The starting design is an 83-residue helical minibinder that rests its second and third helices against subunit IIB of an Enterococcus PTS cellobiose transporter.

Target sequence: MTTIGLYCTTGLSSALLVQALKEQLGANNEAYIIHSAPFSEIFMTGKEFDCLLLAPHTRFNQDKVASAFPDKHIILLTEEEFRSRRLQRVIDEINI

Starting binder sequence: SSSFRERLRRIIRKMAELLSDEDYALIMDMLFGYIAPVEEEGVSEDIIKDLRKTFESFLKDLPDKAKELRELFEEFVEVLRSA

Backbone model:
Amino acid sequence: MTTIGLYCTTGLSSALLVQALKEQLGANNEAYIIHSAPFSEIFMTGKEFDCLLLAPHTRFNQDKVASAFPDKHIILLTEEEFRSRRLQRVIDEINI
Amino acid sequence: SSSFRERLRRIIRKMAELLSDEDYALIMDMLFGYIAPVEEEGVSEDIIKDLRKTFESFLKDLPDKAKELRELFEEFVEVLRSA
Repeated sequence: MTTIGLYCTTGLSSALLVQALKEQLGANNEAYIIHSAPFSEIFMTGKEFDCLLLAPHTRFNQDKVASAFPDKHIILLTEEEFRSRRLQRVIDEINI
Repeated sequence: SSSFRERLRRIIRKMAELLSDEDYALIMDMLFGYIAPVEEEGVSEDIIKDLRKTFESFLKDLPDKAKELRELFEEFVEVLRSA
């Protein structure tokens, strides 16, 4: 069971991204626990997850996130992935 | 500052009138990502150029509303420059 924390700037788009990820995982969705939150919470809640999935507009703090969570798998969405919600690259990366 | 953030909220509320709930959520998360860097480090031409490029990519799927949204976007940029 792999845990994923998805962080967007305000959390407004997080339900859309979580839904898209679950749908694209299909039956494999059951191997994951996926939670989402506003980025402001990441330094409080991020320790709870194996993987931190970041919306592209949180990238200005990417170095701080990497420093706070050196042992975690951090994946930054591209702008195209965020807008289109086509997440095959993310799915390929979280299986590693 | 409260005046800065209140001005941005006002612009964003006008954008909400033009957008579906899904487009609003995506665009708002995009725009708000630029506020903290500007407040902390000030505005630069590189950050404005990056913001404009990203915003235009969203607009290409919204041709009917692009004129009004672009006008509001330029107001948003002017508020950022005033920070």

All structures here are computer models, and the effects on binding are predicted from them, not measured.

Along binder helix 2, E22, A25, L26 and M28 cover target L12, S13, L16 and F82, while D29 hydrogen-bonds to the target segment from T9 to S13. Farther along, M30 meets target H57, and Y34 and P37 lie against target F60. From helix 3, D50 and D61 pair with target R59 and R83, T54 touches target E79, and F58 leans on target F82 and R83.

Each variant is compared with the baseline, the best design so far. Mutations are always in the binder, and target residues are labelled as such.

## Variant 1: M30→Q

What happens when a helix 2 methionine becomes a polar residue of similar length?

Prediction: M30→Q is expected to be severely damaging. Methionine lies against target H57, whereas the glutamine variant has no reliable bound model. The site probably prefers a nonpolar side chain to an amide.

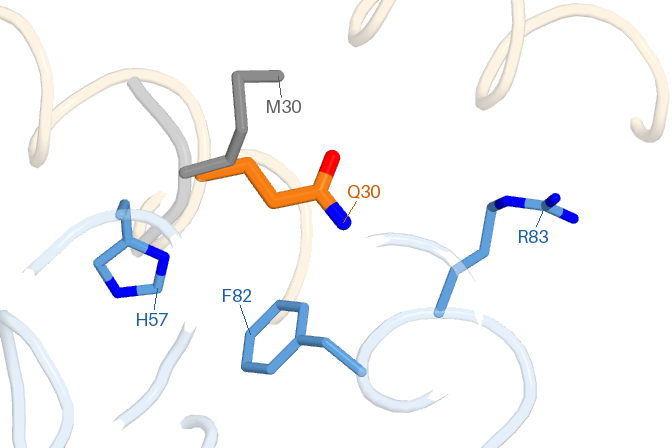
M30→Q near target H57, F82 and R83, with the old side chain gray, the new one orange and target residues blue. Throughout, dashed lines are the polar contacts of just the one model drawn; the text follows the consensus of the predictions, so the two can differ.

## Variant 2: M30→F

How does an aromatic ring fare at the same position?

Prediction: M30→F is also predicted to be highly damaging. No convincing complex emerges. Since phenylalanine is nonpolar too, the contact with target H57 may depend on methionine's slim, flexible shape.

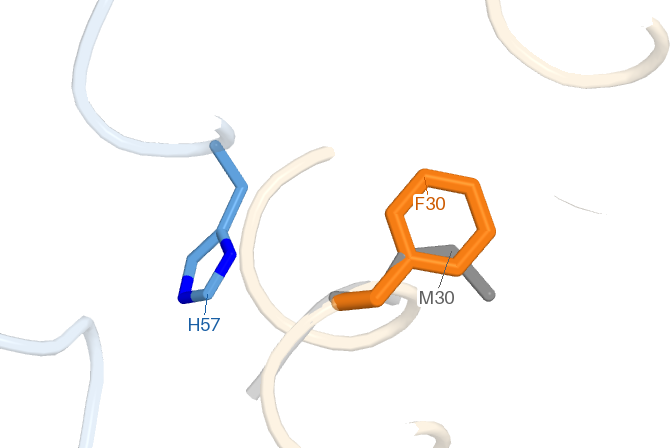
M30→F beside target H57.

## Variant 3: L26→M

What does a longer, unbranched side chain do at position 26 in helix 2?

Prediction: L26→M should be tolerated. Methionine keeps leucine's contacts with target L16 and F82 and also reaches target S13 and R85. The wider reach brings no clear benefit, so leucine stays.

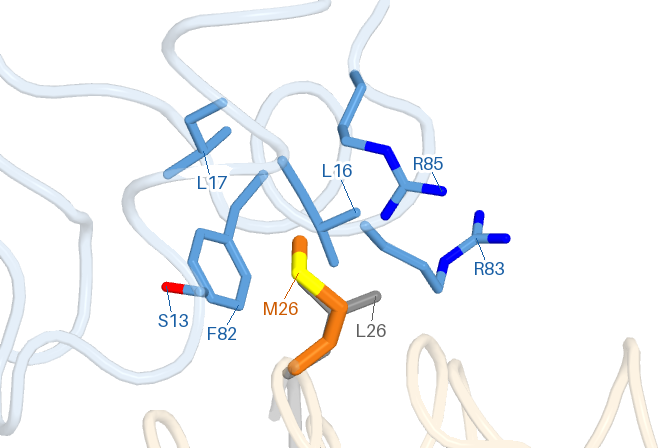
L26→M among target S13, L16, F82 and R85.

## Variant 4: E22→W

What follows from exchanging a helix 2 acid for a large aromatic residue?

Prediction: E22→W is modelled as severely damaging. Glutamate touches target L16 and forms a salt bridge with target R85. With tryptophan, the binder cannot be placed reliably, perhaps because of the lost charge, the added bulk or both.

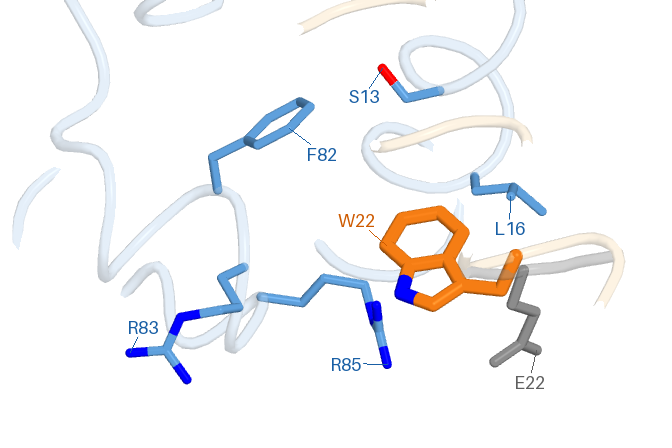
E22→W near target L16 and R85.

## Variant 5: F58→Y

What is the effect of adding a hydroxyl to this helix 3 ring?

Prediction: F58→Y is predicted to be advantageous and joins the baseline. Phenylalanine sits against target F82 and R83. Tyrosine lies against target E79 and R83 and hydrogen-bonds to the glutamate, while D61 loses its salt bridge to the arginine. A ring with a polar tip plausibly suits these charged neighbours.

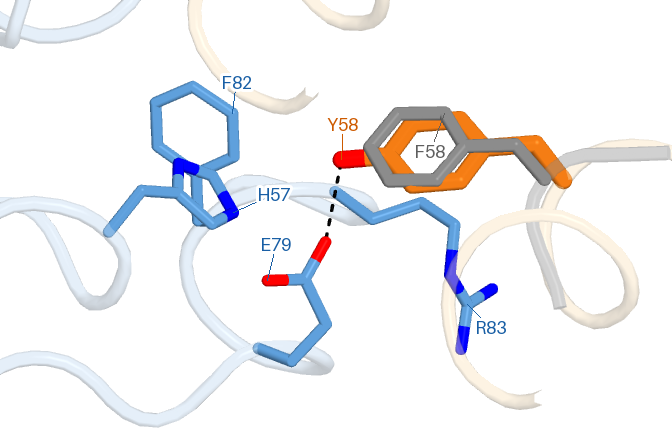
F58→Y beside target E79, F82 and R83.

## Variant 6: P37→H

How does histidine compare with the proline in helix 2?

Prediction: The computed effect of P37→H is neutral. Either residue rests on target F60. A salt bridge appears between E40 and target K64 without a net gain, and the baseline keeps proline.

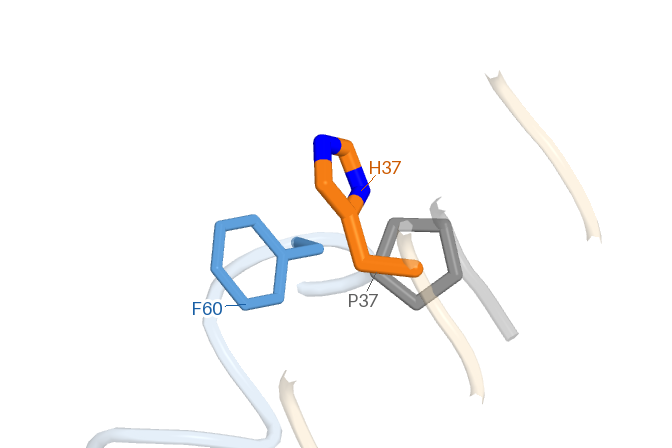
P37→H beside target F60.

## Variant 7: A25→L and L26→A

What if two helix 2 neighbours swap side chains?

Prediction: Together, A25→L and L26→A are expected to be very damaging. L25 retains target L12 but loses target S13, and A26 only grazes target S13 and F82. I47 also parts from target F60, and Y58 from target E79. Removing leucine from target L16 and F82 is a likely cost, though the two mutations cannot be judged separately.

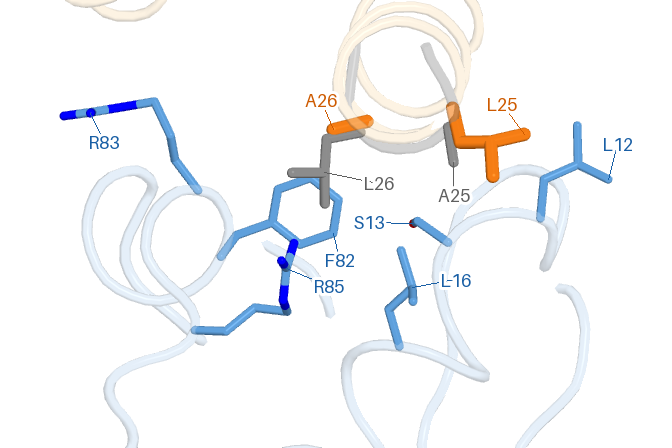
A25→L and L26→A near target L12, S13, L16 and F82.

## Variant 8: S57→D

What comes of placing an acid on helix 3 near target R83?

Prediction: S57→D is predicted to be tolerated, leaving the baseline unchanged. Serine hydrogen-bonds to target R83, but aspartate only brushes it and forms no salt bridge. Y58 also loses its contacts with target E79, which suggests that its hydrogen bond is not the whole reason tyrosine is favored.

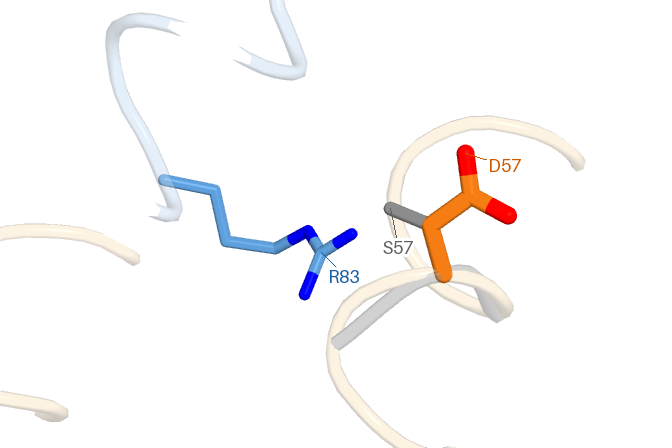
S57→D beside target R83.

## Variant 9: L26→W and I47→Y

How does the design respond to a new aromatic residue on each contacting helix?

Prediction: The pairing of L26→W and I47→Y is computed to be severely damaging. In the baseline, L26 meets target L16 and F82, and I47 meets target F60. The variant yields no dependable binding arrangement. Crowding is plausible, but either mutation could be responsible.

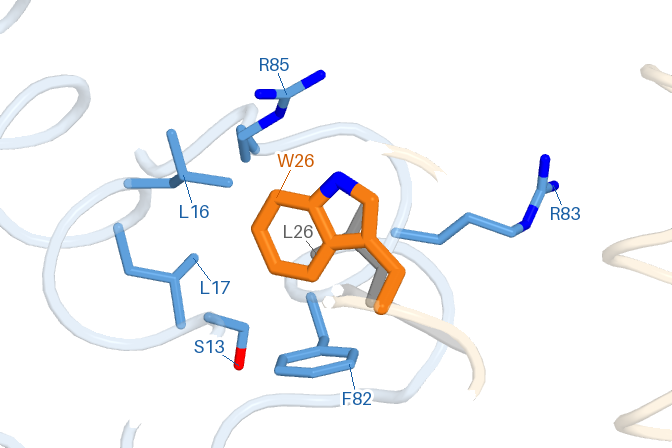
L26→W among target L16, L17, F82 and R83.

## Variant 10: K67→E

What does reversing a charge on helix 4 do?

Prediction: K67→E should be tolerated. Neither side chain makes lasting contact with the target, which probably explains the indifference. Lysine stays.

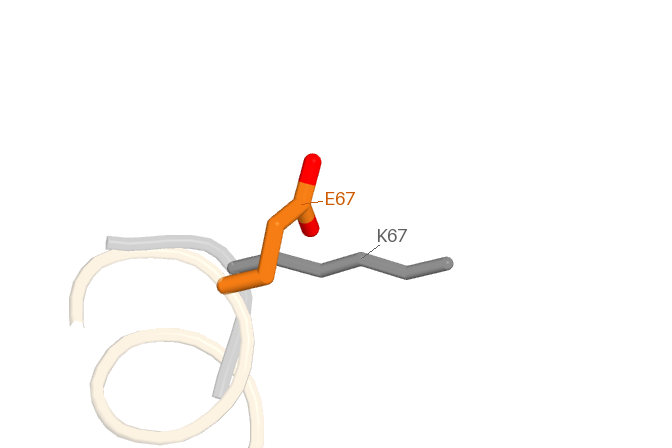
K67→E, with no target residue close enough to draw.

## Variant 11: A25→I

What happens when alanine 25 alone becomes larger and branched?

Prediction: A25→I is expected to be advantageous and is carried forward. Like alanine, isoleucine touches target L12 and S13, but it may cover this largely nonpolar patch more fully. Nearby contacts shift as well. L26 reaches target R83, M28 leaves target L12, and D29 trades hydrogen bonds to the target's T10 side chain and L12 backbone for new ones to target T9.

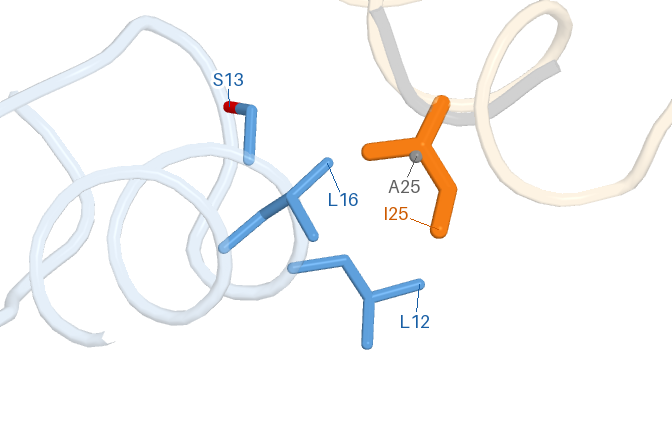
A25→I beside target L12, S13 and L16.

## Variant 12: F32→L and A36→E

What results from trimming one helix 2 side chain and making another acidic?

Prediction: In combination, F32→L and A36→E are predicted to be advantageous, and both enter the baseline. Position 32 only skims target T9 and T10 before and after. E36 hydrogen-bonds to target N61, where alanine has no steady partner. The bridge from D61 to target R83, which comes and goes between models, is lost. The new hydrogen bond may help, but neither mutation is tested alone.

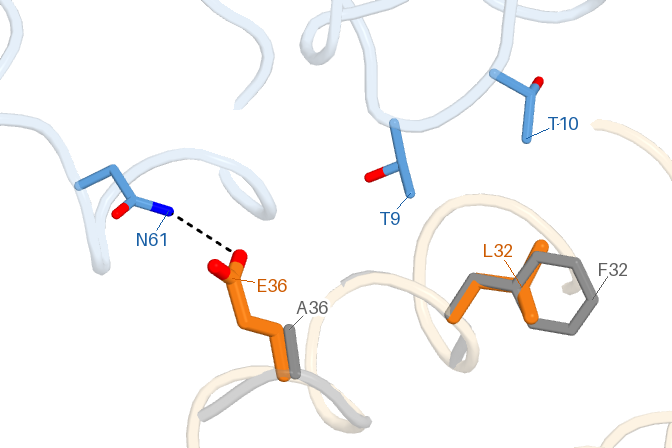
F32→L and A36→E near target T9, T10 and N61.

## Variant 13: D29→T

How does a hydroxyl compare with a carboxylate in the middle of helix 2?

Prediction: D29→T is modelled as highly damaging. Aspartate hydrogen-bonds to the backbone of target T9 and T10 and the side chains of target T9, S13 and H57. Threonine still fits and bonds to target T10 and S13, but the backbone bonds vanish. E36 also loses target N61, although D61 regains target R83. The target loop probably favors a carboxylate, which readily accepts hydrogen bonds from backbone amides.

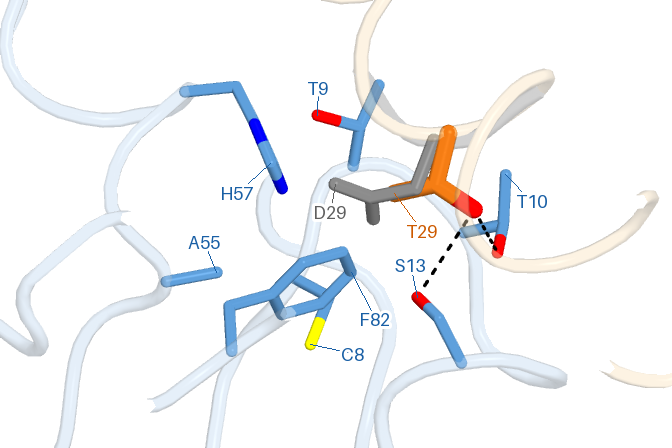
D29→T among target T9, T10, S13, H57 and F82.

## Variant 14: Y34→F and Y58→A

What if one tyrosine gives up its hydroxyl and another its whole ring?

Prediction: Y34→F with Y58→A is expected to be damaging. On helix 2, F34 stays against target F60 but cannot hydrogen-bond to target R59. On helix 3, A58 loses target E79 and hardly reaches target R83. New links from T54 to target R59 and from D61 to target R83 apparently fail to compensate. Each mutation's share of the cost is unknown.

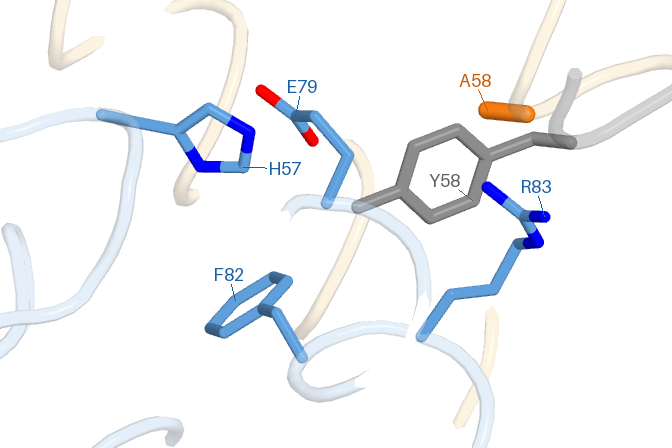
Y58→A near target E79, F82 and R83.

## Variant 15: I25→E

How does a charged side chain fare at position 25?

Prediction: The computed effect of I25→E is severely damaging. Glutamate keeps isoleucine's contacts with target L12 and L16 but loses target S13. D29 also shifts its bonding from target T9 toward target T10 and S13. Holding a charge against two leucines is probably costly, because they cannot replace the water it sheds.

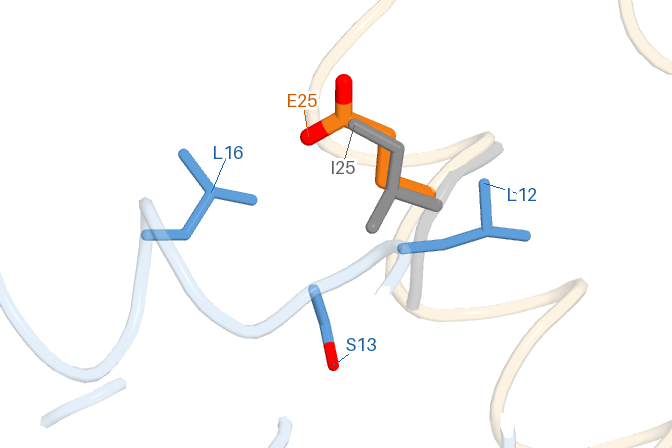
I25→E beside target L12, S13 and L16.

## Variant 16: E22→D

What does shortening the acid at position 22 change?

Prediction: E22→D is predicted to be tolerated. Aspartate preserves both the contact with target L16 and the salt bridge to target R85, so charge seems to matter more than exact length. Glutamate remains in the baseline.

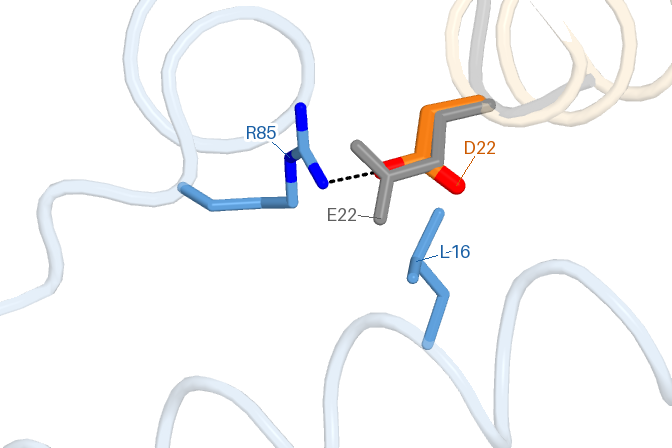
E22→D beside target L16 and R85.

## Variant 17: L26→F

What happens with a phenyl ring at position 26?

Prediction: L26→F is expected to be damaging. Leucine in this baseline touches target F82 and R83, while phenylalanine meets target S13, L16, L17, F82 and R85. E22 moves its packing from target L16 to target R85. The contacts alone do not explain the result, but since flexible methionine is tolerated, a rigid ring may fit awkwardly.

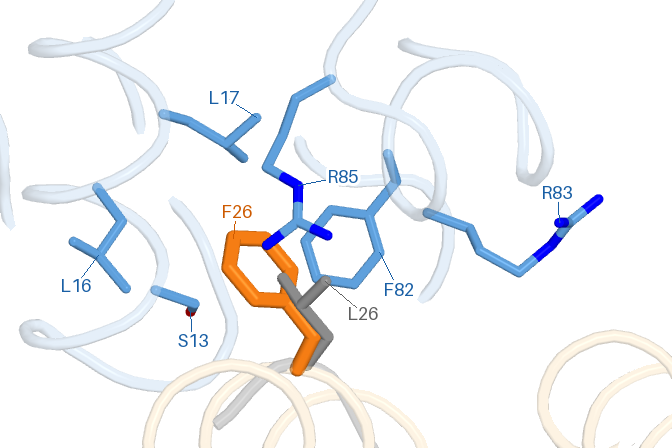
L26→F among target S13, L16, L17, F82 and R85.

## What the target favors

The best design is variant 12, which carries A25→I, F32→L, A36→E and F58→Y. It is predicted to be far better than the start, and its interface is modelled with confidence.

Final binder sequence: SSSFRERLRRIIRKMAELLSDEDYILIMDMLLGYIEPVEEEGVSEDIIKDLRKTFESYLKDLPDKAKELRELFEEFVEVLRSA

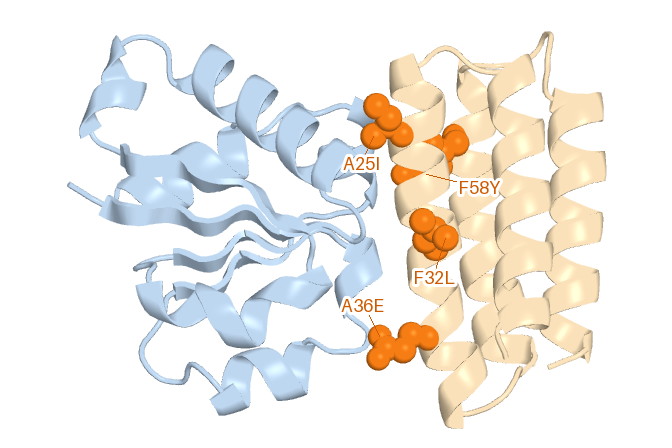
The final complex, with the target pale blue, the binder pale orange and side chains that differ from the start as orange spheres.

The predictions favor an interface centred on helix 2, with aspartate at 29 bonding to the target loop at T9 and T10. Around it they favor nonpolar side chains of particular shapes: isoleucine at 25 against target L12 and L16, leucine or methionine at 26 against target F82, and methionine at 30 against target H57.

Farther out, they favor an acid at 22 for target R85 and tyrosine at 58 for target E79 and R83. Leucine at 32, tyrosine at 34 for target R59 and F60, and glutamate at 36 for target N61 are supported only by paired mutations.

They argue against glutamate at 25, threonine at 29, glutamine at 30, and the aromatic replacements tried at 22, 26 and 30. In these models, matching the local shape and polarity counts for more than touching additional target residues.